# Editing a minibinder against maleylpyruvate isomerase

The target is a bacterial maleylpyruvate isomerase.

Target sequence: MRLFAYFRSSTSYRVRIALNLKGLEYDIVPVNLRTSEQSAAEFTARNPFGGVPMLEADGRDRAQSMAILEWLDEAYPEPALLPSGIEDRYTVRELTYAIATEIHALNNLQVLKHLRGAMGHSEAETDEWYRHWLARTLDPVETRLAQLGTGDFLMDGRPGLFEVVLLPQLFNARKLDFDLSRHPHLTRIEAACLALPAFQRAHPDNQPDTPQ

Starting binder sequence: SREERRRRLREEAYAFFDMLFDMYFSDYLGPGSPERRERIEEMVEEAVDIMDERDMTFDEFLDRYYVI

Every structure and binding outcome here was computed, and none was measured in an experiment.

## Round 1: Arg54→Lys

Binder Arg54, in helix 2, had no consistent contact with the target. Predicted binding was essentially unchanged by the edit, and the starting design remained the template, the best design so far. Lysine found no steady partner either, so exchanging positive side chains probably mattered little here.

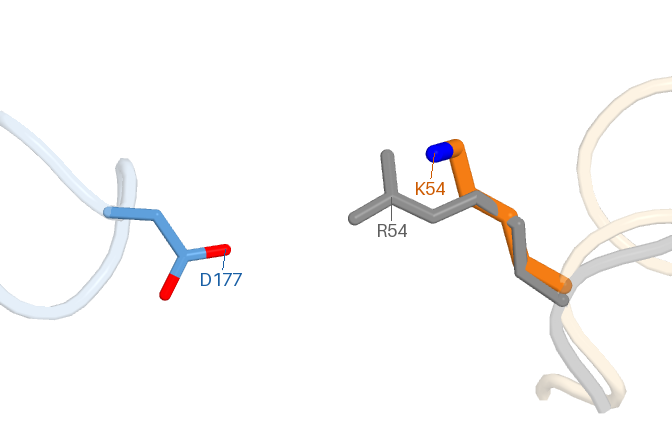
Arg54→Lys with target Asp177, showing the old side chain in gray, the new one in orange and target residues in blue. These views use one predicted model apiece and draw its polar contacts as dashes; the text counts only contacts that most of the models share.

## Round 2: Asp63→Glu and Tyr66→Ser

Binder Asp63, in helix 3, formed salt bridges with target Arg8 and Arg34. Tyr66, in the tail beyond it, lay against target Leu109, Arg116 and Glu123, hydrogen-bonding to the last two.

The modelled interaction became much weaker, and both edits were dropped. The variant could not be placed reliably on the target, so its contacts are unknown. Lengthening the acid or removing the ring could each have been responsible.

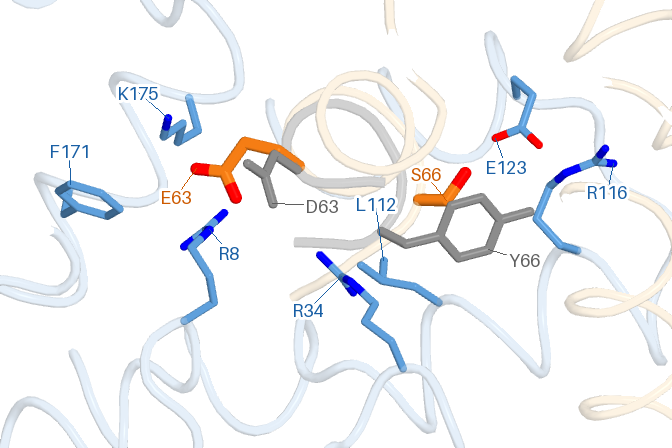
Asp63→Glu and Tyr66→Ser, laid onto the template's pose, with target residues including Arg8, Arg34, Arg116 and Glu123.

## Round 3: Phe17→Tyr

In helix 1, binder Phe17 only grazed target Glu123. Predicted binding held about level, leaving the template as it was. The added hydroxyl hydrogen-bonded to Glu123, but such a bond may do little more than replace one with water.

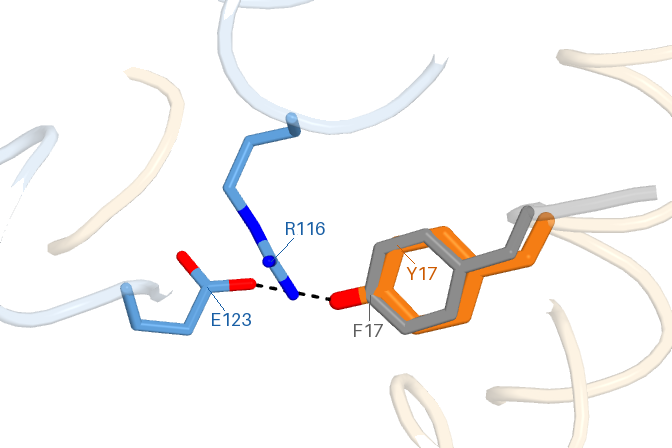
Phe17→Tyr with target Arg116 and Glu123.

## Round 4: Met43→Gly and Asp63→Ser

Binder Met43, in helix 2, rested on target Arg116, while Asp63 paired with target Arg8 and Arg34.

Predicted binding was far weaker, and the pair was rejected. No trustworthy bound structure emerged. Glycine removes packing and tends to loosen helices, and serine cannot form salt bridges. Both large losses so far involved Asp63, although neither isolated it.

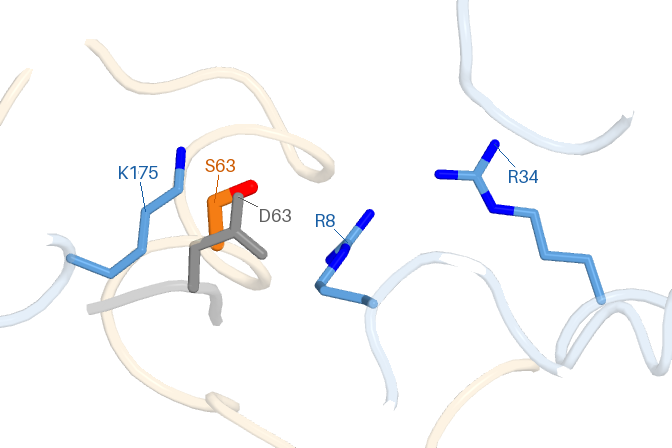
Asp63→Ser with target Arg8, Arg34 and Lys175.

## Round 5: Met19→Gln and Leu20→Met

On helix 1, binder Met19 brushed target Arg34 and Thr35, and Leu20 leaned on target Lys113.

The modelled interaction got stronger, and this variant became the template. Gln19 settled against Thr35 and hydrogen-bonded to its backbone, while Met20 kept the Lys113 contact. Binder Tyr24 also gained hydrogen bonds to target Gln38 and Ser39, though these had appeared in round 1 without benefit. An amide plausibly suits this polar target loop, but the two edits cannot be credited separately.

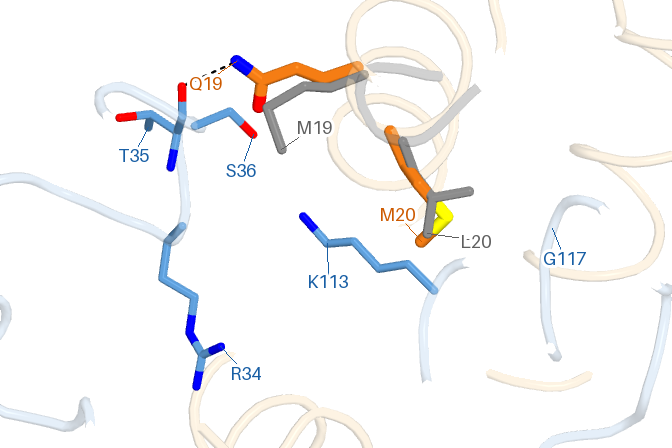
Met19→Gln and Leu20→Met with target Arg34, Thr35, Ser36, Lys113 and Gly117.

## Round 6: Val67→Thr

Val67, in the binder's tail, touched target Tyr130, Asn172 and Leu176. There was no real change in predicted binding, so valine stayed. The similarly shaped but more polar threonine kept only the Leu176 contact, suggesting that the other two contributed little.

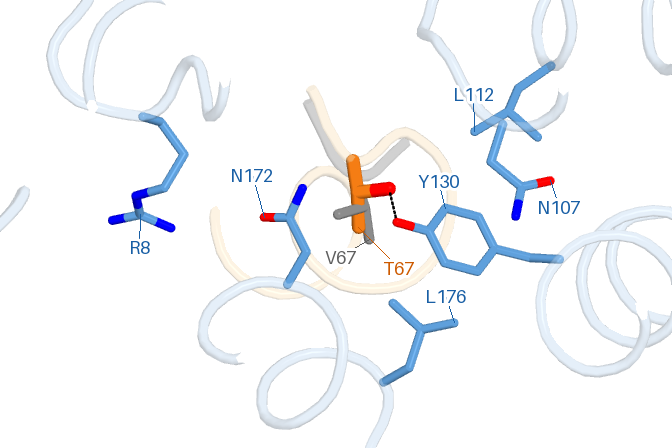
Val67→Thr with target residues including Tyr130, Asn172 and Leu176.

## Round 7: Met23→Leu

Binder Met23, in helix 1, sat against target Ser36 and Ser39. The modelled interaction was about as strong as before, and the edit was not kept. Leucine touched only Ser39, and binder Tyr24 lost its hydrogen bond to target Gln38. Either hydrophobic side chain seemed adequate here.

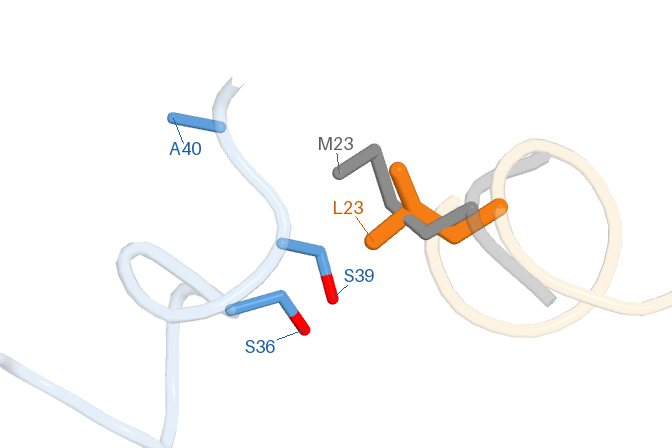
Met23→Leu with target Ser36, Ser39 and Ala40.

## Round 8: Ile68→Ala

The binder's last residue, Ile68, nestled among target Tyr6, Arg8, Ser9, Leu33 and Leu109. Its backbone hydrogen-bonded to target Ser10 and Asn172.

Predicted binding was stronger, and Ala68 entered the template. Alanine gave up that packing and the Asn172 bond but kept the bonds to Ser10. Meanwhile, binder Tyr24 gained a hydrogen bond to target Ser36 and packed against Ser36 and Ser39. A smaller terminal side chain may have let the whole binder seat more comfortably.

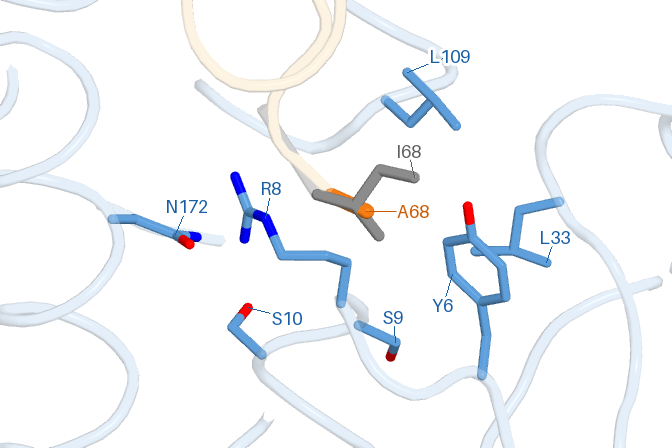
Ile68→Ala with target residues including Tyr6, Ser10, Leu33 and Leu109.

## Round 9: Tyr28→Ser and Tyr66→Phe

Binder Tyr28, in the loop after helix 1, touched target Ala118. Tyr66 lay against target Leu109, Lys113, Arg116 and Glu123, still hydrogen-bonding to the last two.

Together the edits made the modelled interaction weaker, and neither was retained. Ser28 had no lasting contact. Phe66 kept most of the packing but lost touch with Glu123 and, lacking a hydroxyl, made neither hydrogen bond. That hydroxyl is a plausible explanation, though the loss at position 28 may have contributed.

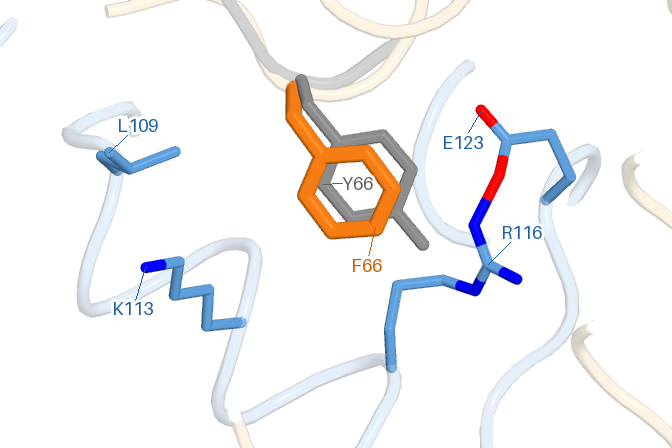
Tyr66→Phe with target Leu109, Lys113, Arg116 and Glu123.

## Round 10: Ala68→Gln

Binder Ala68 held target Ser10 through backbone hydrogen bonds. With glutamine, predicted binding was weaker, so alanine remained.

Gln68 preserved those bonds and reached target Tyr6, Leu33 and Leu109, but binder Tyr24 lost the contacts it had gained in round 8. Isoleucine and glutamine both touched more of the target than alanine and both fared worse, which points to bulk as the likely problem.

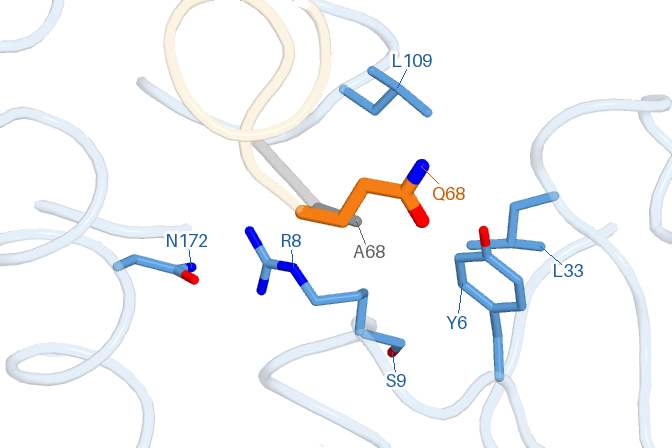
Ala68→Gln with target residues including Tyr6, Leu33 and Leu109.

## Round 11: Tyr24→Glu and Glu46→Asp

Binder Tyr24, in helix 1, hydrogen-bonded to target Ser36, Gln38 and Ser39 and leaned on Lys113. Binder Glu46, in helix 2, formed a salt bridge with target Arg116, touched Ser122 and hydrogen-bonded to the Glu123 backbone.

This pair strengthened the modelled interaction and was carried into the template. Glu24 kept the Ser36 bond and added a salt bridge with Lys113. The shorter Asp46 preserved the Arg116 bridge and the Glu123 bond. Binder Arg39 also shifted away from the like-charged target Arg116 and bonded to the Gly117 backbone. Better charge matching may explain the gain, though neither edit was tested alone.

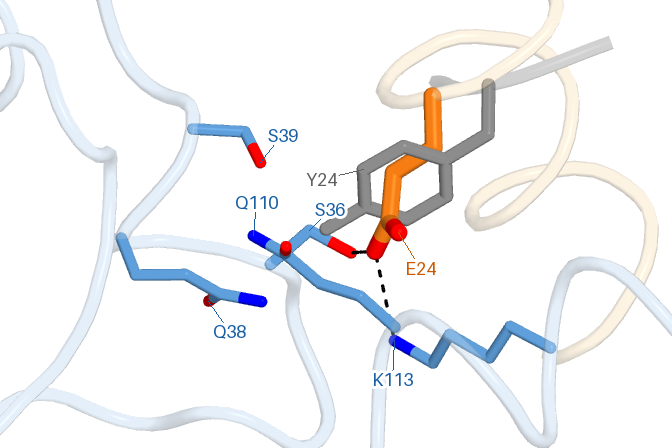
Tyr24→Glu with target Ser36, Gln38, Ser39, Gln110 and Lys113.

## Round 12: Tyr66→Asp

Binder Tyr66 now rested on target Lys113 and Glu123, hydrogen-bonding to Arg116 and Glu123. Predicted binding became weaker, and the template kept its tyrosine.

Asp66 took different target partners, forming a hydrogen bond with Tyr6 and a salt bridge with Arg34, while binder Asp59 lost its own bridge to Arg34. The new acid apparently competed for an occupied partner and abandoned tyrosine's site. This single edit supports the view that replacing Tyr66 also hurt in rounds 2 and 9.

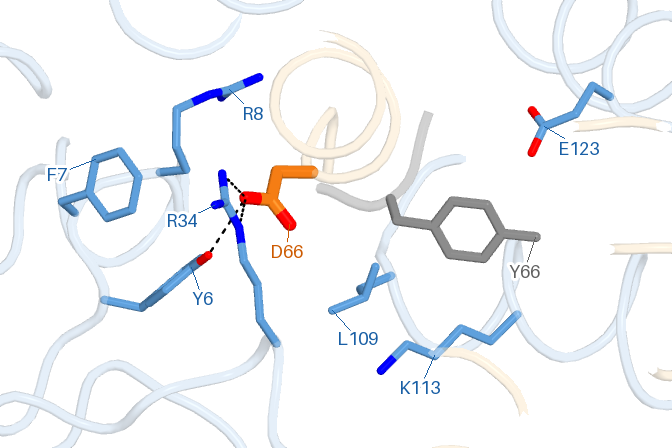
Tyr66→Asp with target residues including Tyr6, Arg34, Lys113 and Glu123.

## Round 13: Arg39→Glu and Leu62→Gln

Binder Arg39, in helix 2, hydrogen-bonded to the backbone of target Gly117 and Ala118 and touched Gly120. Leu62, in helix 3, lay against target Arg34.

The result was a weaker modelled interaction, and both edits were discarded. Gln62 still met Arg34, but Glu39 only skimmed Gly117. Arginine can donate hydrogen bonds to the carbonyls exposed at the end of a helix, whereas glutamate cannot. That makes position 39 the likelier cause, without clearing Gln62.

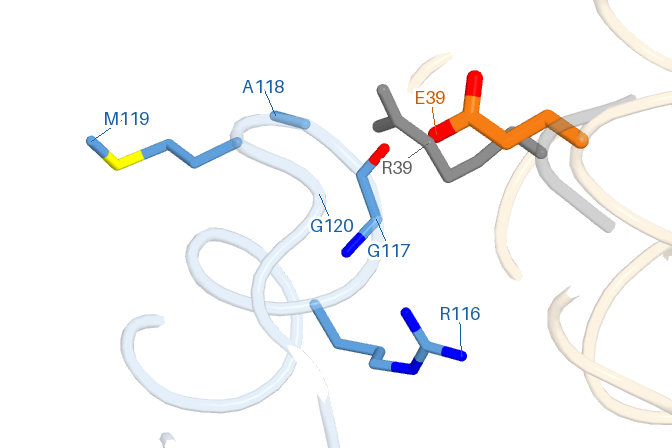
Arg39→Glu with the target stretch from Arg116 to Gly120.

## Round 14: Asp27→Tyr and Val67→Thr

Binder loop residue Asp27 had no regular target partner, and Val67 by now touched target Arg8. Predicted binding stayed much the same, as did the template. Tyr27 made no steady contact and Thr67 kept the Arg8 contact, again suggesting that position 67 tolerates a hydroxyl.

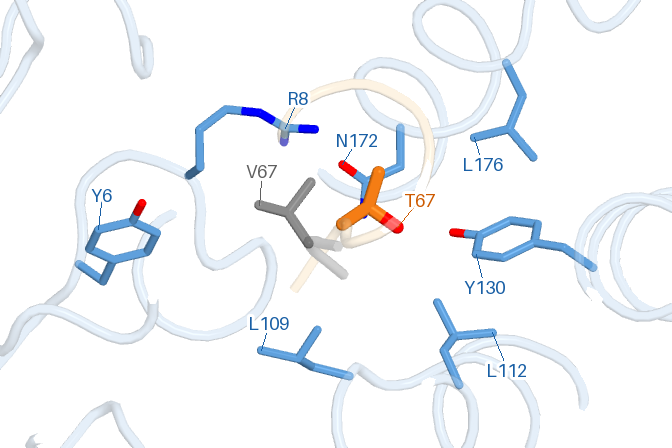
Val67→Thr with target residues including Arg8, Tyr130, Asn172 and Leu176.

## Round 15: Tyr28→Pro and Leu29→Phe

In the same binder loop, Tyr28 touched target Ala118 and Leu29 lightly brushed target Gly117. The modelled interaction was neither clearly stronger nor weaker, and the edits were left out. Pro28 still met Ala118, and Phe29 remained marginal, so position 28 does not seem to require an aromatic ring.

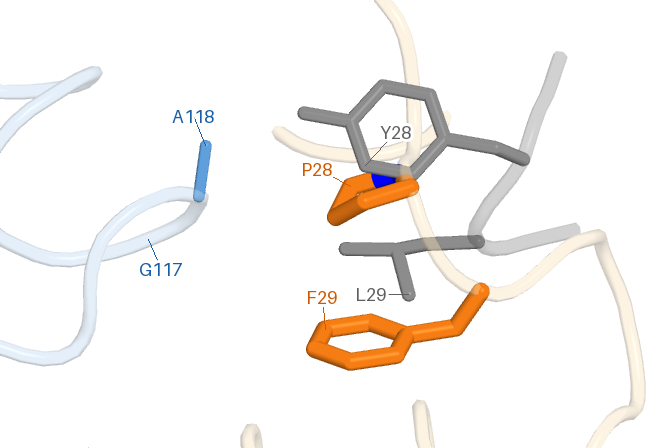
Tyr28→Pro and Leu29→Phe with target Gly117 and Ala118.

## The resulting design

The best design was the template from round 11, carrying Met19→Gln, Leu20→Met, Tyr24→Glu, Glu46→Asp and Ile68→Ala. Its predicted binding was much stronger than the starting design's, and its interface was modelled with confidence.

Final binder sequence: SREERRRRLREEAYAFFDQMFDMEFSDYLGPGSPERRERIEEMVEDAVDIMDERDMTFDEFLDRYYVA

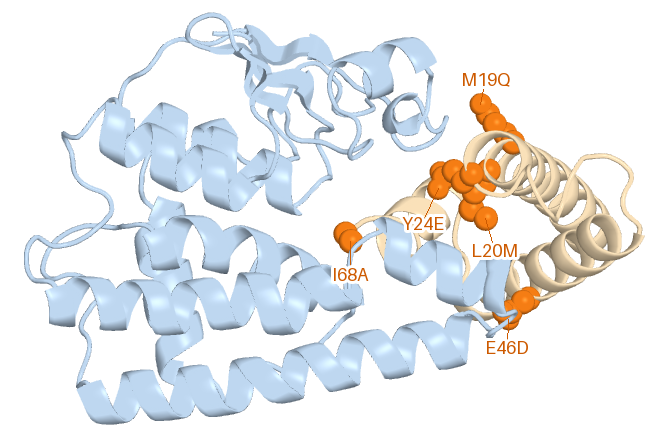
The whole final complex, with the target in pale blue, the binder in pale orange and side chains that differ from the start as orange spheres.

## What this target wants from a binder

The clearest preferences, supported by single edits, lie in the binder's tail. The predictions favor tyrosine at 66, bonding to target Arg116 and Glu123, and a small residue at 68, whose backbone holds target Ser10.

With less certainty, because the edits came in pairs, they favor binder acids facing the target's positive side chains: Glu24 at Lys113, Asp46 at Arg116, and Asp63 at Arg8 and Lys175. They likewise favor backbone hydrogen bonds, from binder Gln19 to target Thr35 and from binder Arg39 to target Gly117 and Ala118. Binder Met20 and Met43 supply hydrophobic packing on target Lys113 and Arg116, as do the untested Phe21 and Phe25 around target Gly117 and Ala118.

Binder positions 17, 23, 27, 29, 54 and 67 tolerated the replacements tried, and 28 tolerated proline. The predictions argue against bulk at 68, replacing Tyr66, reversing the charge at 39 and disturbing Asp63 or Met43. Extra contacts alone did not ensure stronger predicted binding, so each should be weighed against what it displaces.